Side-chain changes in a nanobody against a Vibrio chalcone isomerase domain-containing protein

Target sequence: MSWFVFDIYDSKLVTPNGEFEVNADVTPHPLALEIRYLRDISREDLLSATEEQWQKMGITAKKPWRDSLELIFPNIKKGDKLTYITDGEKGRLLFIRHDSDKAEVAGDVADQELNDAFLAIWLSPKTQYPSLRAKLIGWNQ

Starting nanobody sequence: QVQLVESGGGLVQAGGSLRLSCAASGFTDSNYAAYWYRQAPGKEREWVAAIDSKGRKTEYADSVKGRFTISRDNAKNTVYLQMNSLKPEDTAVYYCYVSTRGDYWGQGTQVTVSA

Predicted starting complex, target first:
Amino acid sequence: MSWFVFDIYDSKLVTPNGEFEVNADVTPHPLALEIRYLRDISREDLLSATEEQWQKMGITAKKPWRDSLELIFPNIKKGDKLTYITDGEKGRLLFIRHDSDKAEVAGDVADQELNDAFLAIWLSPKTQYPSLRAKLIGWNQ
Amino acid sequence: QVQLVESGGGLVQAGGSLRLSCAASGFTDSNYAAYWYRQAPGKEREWVAAIDSKGRKTEYADSVKGRFTISRDNAKNTVYLQMNSLKPEDTAVYYCYVSTRGDYWGQGTQVTVSA
């Protein structure tokens, strides 16, 4: 299996064959999404931003989703990276401090609905960032 | 100057058809994804359809699948939305959106579907 890397925020989307196939499931799989942050962001702000994006996309957040993400989201310093890796059903969040080359497991997303809802922020056709999505999935090439 | 100009909107009875056009000018190539959005009175703007730069891959909102078809003619830098089997719920201002080195929106064209 090979991986392809795409940029977002100074971040990358990696797929097994370098292609992103659109279907009814917004998370064609497996894939990895890497995000390098350009400013400090608290855990609370990450949670709030995630919930705001779901609301704008018409995704009804389930009550346990915030609790699950609160256990795994870190406090971010400028230059830190988050990488979300998924097999299409479950996901794993990796965290790399800006001053380290060592990845740490921040946590796992075991709920498929949460996995899909999280990735939808960037990869759904309903994203609030259609320009970024087009770049990520190669639709502007 | 980059410009998007929509046309083809109007008043049509339920069950009818319309074809919207979005003429894109000021682009140096066709390397852009294109989208149709719509906004009904009192509602938020919603995505309708999308097409990749080559015209090979398309996506549709569930509410329009099977009735609407997005297409493009890259020689003319024009994106189309063929709307068939129109319903009163399709009444909205329809906007063309192009994603490339920036975010470009058209001014919109009104579609009104009467019962």

The target is a chalcone isomerase domain-containing protein from Vibrio, and the sequence shown may be a single domain of it. Residues are numbered sequentially along each chain, without an antibody numbering scheme. Every structure here is modeled, and every statement about binding is a prediction drawn from those models, with nothing measured.

The site combines a helical stretch of the target, carrying Pro130, Ser131, Arg133 and Ala134, with loop residues that include Val22, Pro125 and the terminal Trp139, Asn140 and Gln141. In the starting model, target Trp139 lies against the binder's Ala33 from CDR1 and Asp52, Lys57 and Glu59 from CDR2, while binder Ser53 hydrogen bonds to the backbone of the target's tail. Binder Tyr35, Tyr97 and Ser99 meet the helix, and framework Trp47 rests on target Pro125. Each candidate is built from and compared with the parent sequence, meaning the best design at that point.

1. Variant A33V/E59G is predicted to behave as a severely compromised binder. In the parent sequence, binder Ala33 sits against target Trp139, and binder Glu59 forms a salt bridge with target Arg133 while touching Val22, Pro125 and Trp139. Valine adds branched bulk beside the tryptophan, and glycine removes the charged side chain altogether. The candidate cannot be placed reliably on the target, and either change could be responsible. Neither is kept.

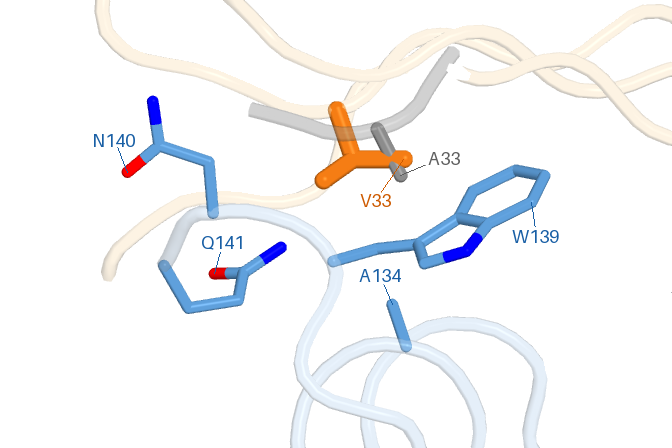
A33V is shown near target Ala134, Trp139, Asn140 and Gln141, with the old side chain in gray, the new one in orange and target residues in blue. In every panel, a dashed line is a polar contact in that particular model; the text follows the consensus of the predictions, so the two can differ.

2. With Y35E in place, predicted binding is weaker than for the parent sequence. Binder Tyr35, in CDR1, lies against target Pro130 and hydrogen bonds to its backbone. Glutamate has no ring to lay on the proline and, when charged, cannot donate a hydrogen bond to a carbonyl. Those losses plausibly explain why no dependable binding geometry emerges. Tyr35 stays.

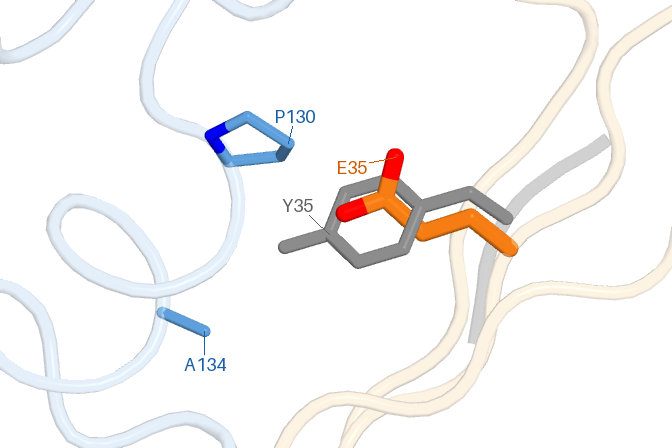
Y35E is shown with target Pro130 and Ala134.

3. Modeled engagement of the target by the E59H variant wanes sharply. This candidate alters binder Glu59 alone, and that is enough to leave the complex without a well-defined arrangement. Histidine is polar but offers no negative charge to target Arg133, and its ring may fit poorly among Val22, Pro125 and Trp139. The change is dropped.

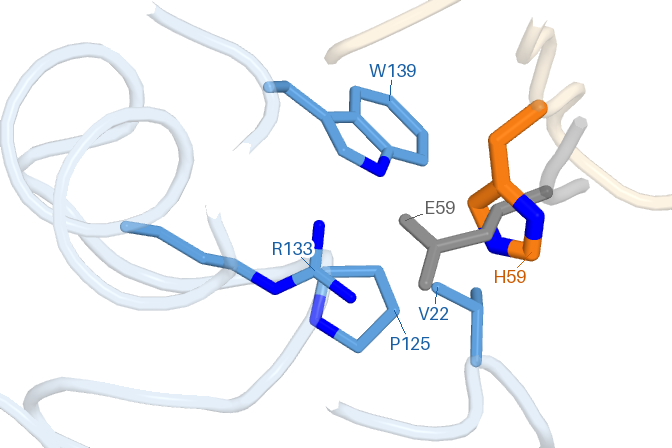
E59H is shown with target Val22, Pro125, Arg133 and Trp139.

4. Scoring of N31R against the target places it level with the parent sequence in predicted binding. Binder Asn31, in CDR1, touches Gln141 at the end of the target chain, and arginine does the same. The extra length and positive charge find no new partner, which suggests a tolerant position at the rim of the interface. The parent sequence keeps Asn31.

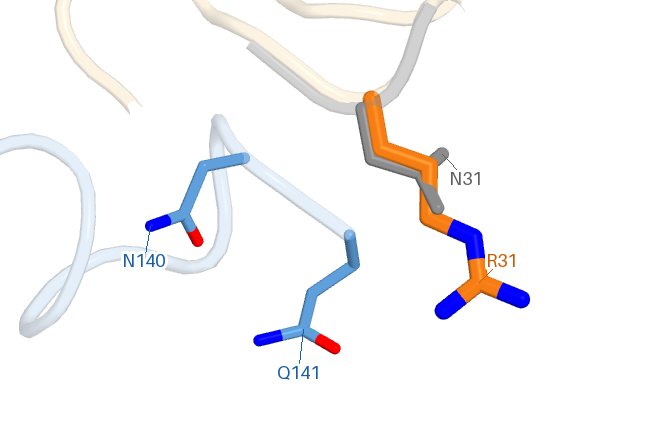
N31R is shown with target Asn140 and Gln141.

5. Variant Y32F/A33W is computed to be a much poorer binder. Binder Tyr32 only grazes target Trp139 and Asn140, whereas Ala33 sits directly against Trp139. Phenylalanine removes just a hydroxyl, but tryptophan puts a double ring where a methyl group was. Crowding at position 33 is the likelier cause, although the changes are not tested separately and the candidate yields no trustworthy complex to inspect. Both are discarded.

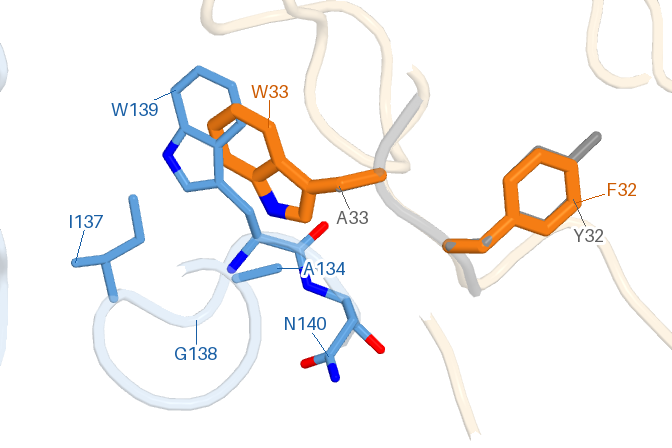
Y32F/A33W is laid onto the parent's pose, with target Ala134, Ile137, Gly138, Trp139 and Asn140.

6. With Y35V/D52M in place, binding is expected to be far weaker than for the parent sequence. Valine cannot reproduce the hydrogen bond from binder Tyr35 to target Pro130, and it offers less surface for packing. In CDR2, methionine replaces the short, charged Asp52 with a longer, nonpolar chain beside target Trp139. The binder's placement becomes uncertain, and the loss cannot be divided between the changes. Neither carries forward.

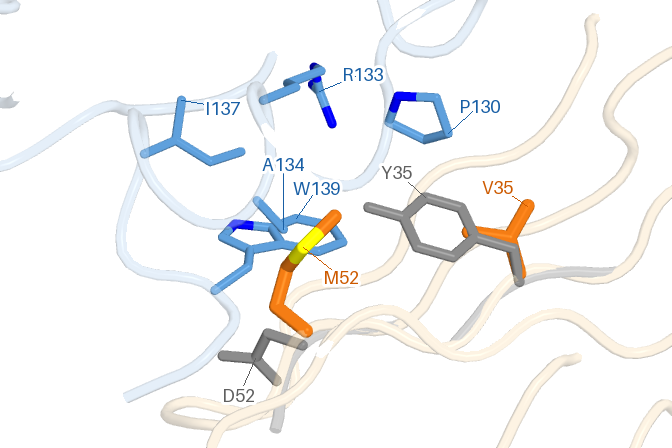
Y35V/D52M is laid onto the parent's pose, with target Pro130, Arg133, Ala134, Ile137 and Trp139.

7. Predicted engagement of the target by the N31Y/K57T variant persists essentially unchanged. Binder Tyr31 touches target Gln141 as asparagine does, and binder Thr57 maintains the lysine's contact with target Trp139. Unless the changes offset each other, position 57 needs neither the length nor the charge of lysine, and position 31 again accepts a very different side chain. The parent sequence is retained.

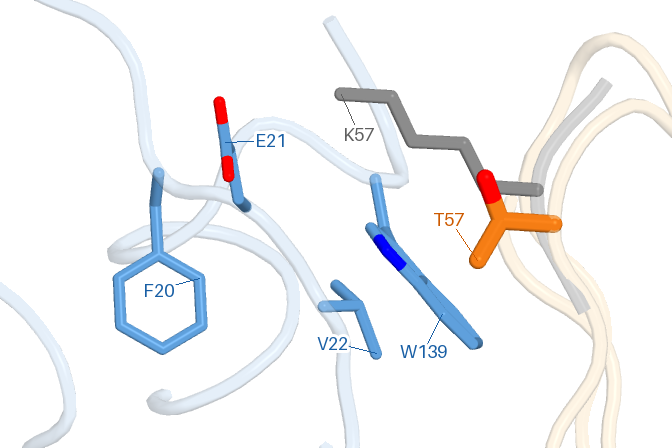
K57T is shown with target Phe20, Glu21, Val22 and Trp139.

8. Scoring of D52I places its predicted binding far below that of the parent sequence. Binder Asp52 lies against target Trp139, so a hydrophobic replacement might seem a natural match, yet the candidate has no convincing bound arrangement. Isoleucine branches close to the backbone and may crowd the site, or aspartate may help hold the CDR2 turn in shape. The contacts do not settle the question. Asp52 stays.

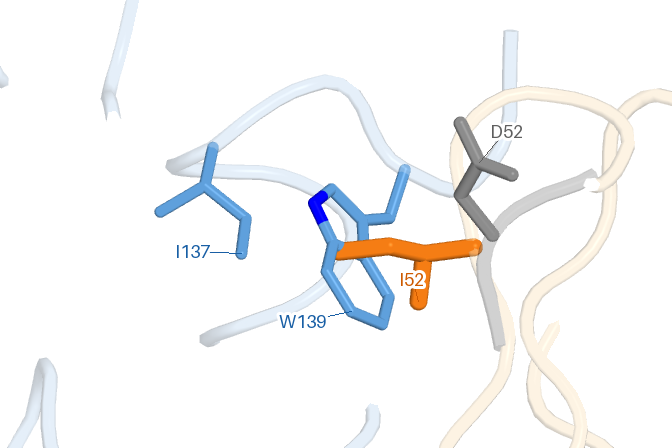
D52I is laid onto the parent's pose, with target Ile137 and Trp139.

9. Variant T100G behaves in the model as an improved binder. Binder Thr100, in CDR3, has no consistent contact with the target, and glycine only brushes target Asn140. The notable difference lies further along the loop, where binder Asp103 gains a hydrogen bond to target Ser131. Glycine permits backbone angles that threonine disfavors, so it may let CDR3 settle more comfortably against the helix. T100G enters the parent sequence.

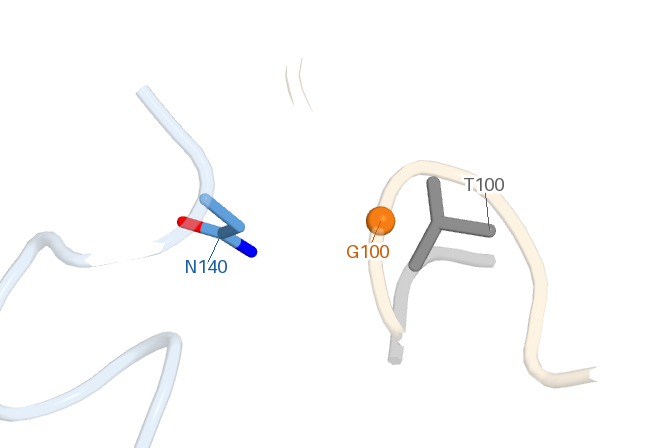
T100G is shown with target Asn140.

10. With S99T/R101T in place, predicted binding is stronger than for the parent sequence. Binder Thr99 keeps the hydroxyl of serine, and with it the hydrogen bond and close contact to target Ser131. Binder position 101 makes no lasting target contact as either arginine or threonine. The contacts therefore do not explain the gain. The added methyl at 99 may steady the hydroxyl, or removing the long, charged Arg101 may benefit the loop, but neither change is isolated. Both join T100G in the parent sequence.

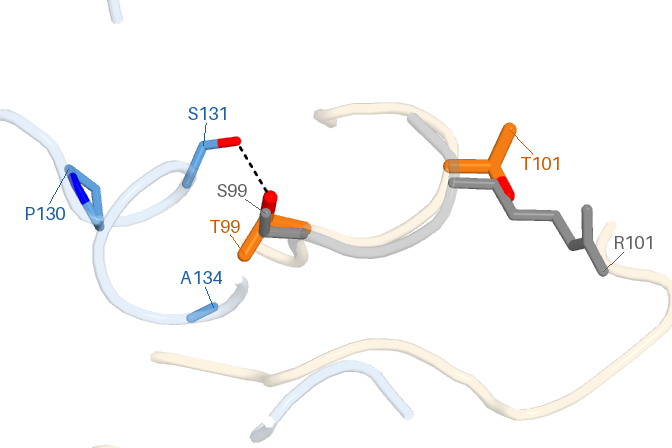
S99T/R101T is shown with target Pro130, Ser131 and Ala134.

11. Variant D52L is predicted to be a badly compromised binder. Leucine branches at the same point as aspartate but is bulkier and nonpolar. With it replacing binder Asp52 beside target Trp139, the model finds no reliable docking. Since isoleucine fares similarly, branching near the backbone cannot be the whole explanation, and loss of the compact polar group looks more important. The change is dropped.

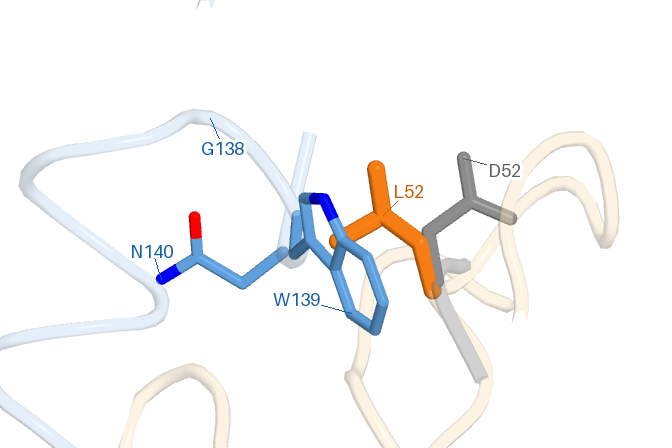
D52L is laid onto the parent's pose, with target Gly138, Trp139 and Asn140.

12. Scoring of Y97R against the target places it below the parent sequence in computed binding. Arginine at this CDR3 position still lies against target Pro130, as the tyrosine does, but binder Thr99 loses its hydrogen bond to target Ser131. A flat aromatic ring suits a proline surface and may also position the neighboring loop better than a flexible, charged chain can. Tyr97 stays.

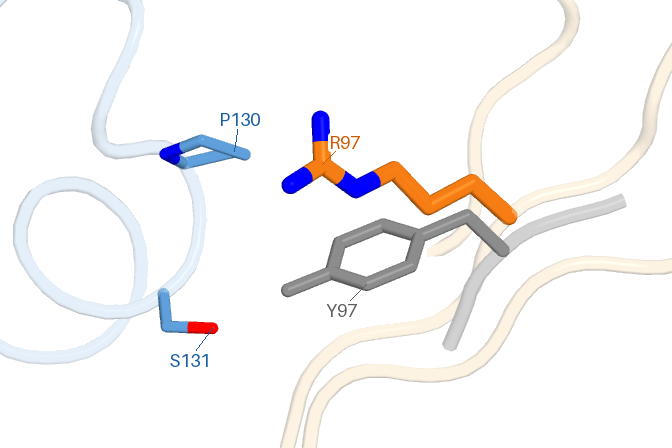
Y97R is shown with target Pro130 and Ser131.

13. Variant D52R behaves in the model as a compromised binder. The penalty is milder than those for isoleucine and leucine, and the complex remains defined: binder Arg52 touches target Trp139 and adds a hydrogen bond to the backbone of target Gly138. A flexible chain with a polar tip seems easier to accommodate here than a branched hydrophobe, but the new bond apparently does not make up for losing aspartate. The change is not kept.

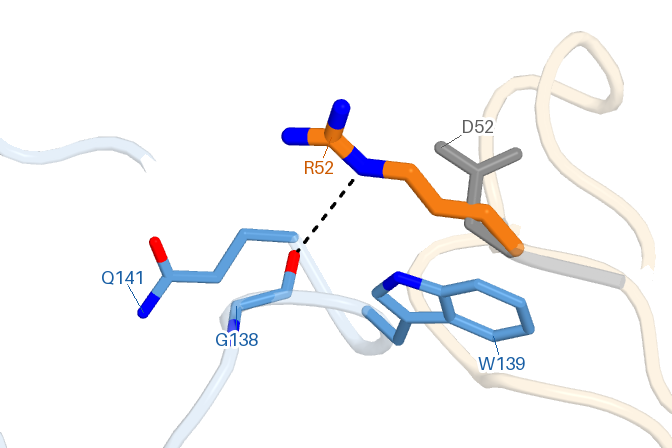
D52R is shown with target Gly138, Trp139 and Gln141.

14. With E59Y in place, modeled binding is far weaker than for the parent sequence. Tyrosine could in principle pack among target Val22, Pro125 and Trp139, but it is larger than binder Glu59 and cannot replace the salt bridge to target Arg133. As with histidine, no credible complex results, which points to a need for the negative charge, the slimmer shape or both. Glu59 stays.

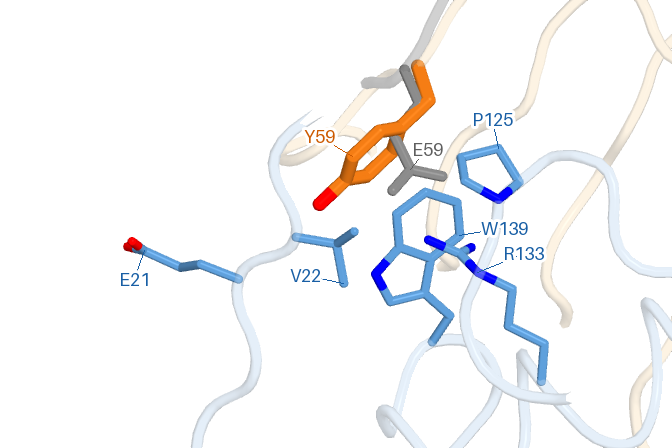
E59Y is shown with target Glu21, Val22, Pro125, Arg133 and Trp139.

15. Predicted engagement of the target by the D52N/E59Y variant falls steeply. Asparagine preserves the size of binder Asp52 beside target Trp139 while removing its charge, and tyrosine again deprives target Arg133 of its partner. The binder's position is unresolved. Because E59Y alone already causes a large loss, this candidate says little about whether Asn52 is tolerated. Neither change is adopted.

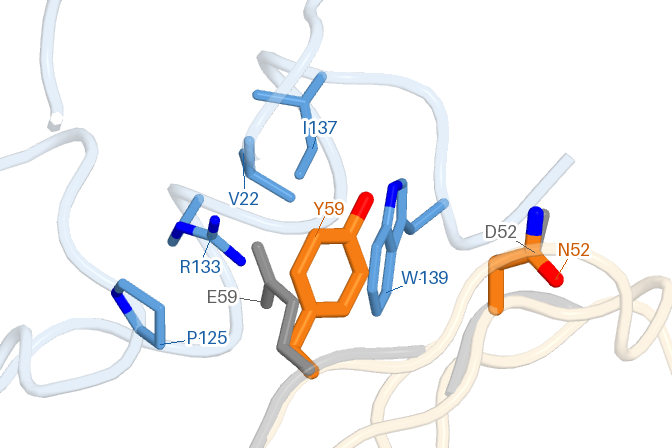
D52N/E59Y is laid onto the parent's pose, with target Val22, Pro125, Arg133, Ile137 and Trp139.

The best design overall is candidate 10, which carries S99T/T100G/R101T. Its predicted binding is far better than that of the starting nanobody, and its interface is modeled with moderate confidence.

Final sequence: QVQLVESGGGLVQAGGSLRLSCAASGFTDSNYAAYWYRQAPGKEREWVAAIDSKGRKTEYADSVKGRFTISRDNAKNTVYLQMNSLKPEDTAVYYCYVTGTGDYWGQGTQVTVSA

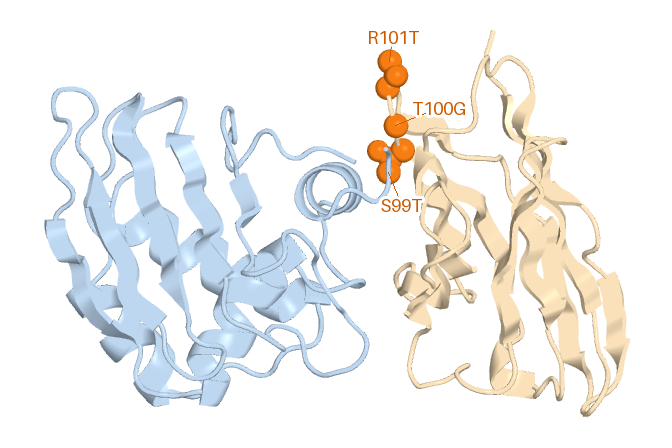
The whole final complex is shown with the target in pale blue, the binder in pale orange and the side chains that differ from the start as orange spheres.

The predictions favor a binder that fits closely around target Trp139 and supplies an acidic partner for target Arg133. On the binder, that means glutamate at 59, aspartate at 52 and probably a small residue at 33, although larger ones there appear only alongside other changes. Binder Trp47, Ala50 and Ser53 also contribute to the final interface but are never varied. At the target helix, the models prefer binder tyrosines at 35 and 97 against Pro130, with binder Thr99 and Asp103 hydrogen bonding to Ser131.

The predicted gains all come from CDR3, through glycine at 100 and the threonine pair at 99 and 101, while binder positions 31 and 57 accept the replacements tried without benefit. The changes to avoid, according to the predictions, are rings in place of Glu59, hydrophobic or long basic side chains in place of Asp52, and charged replacements for the tyrosines that cover target Pro130.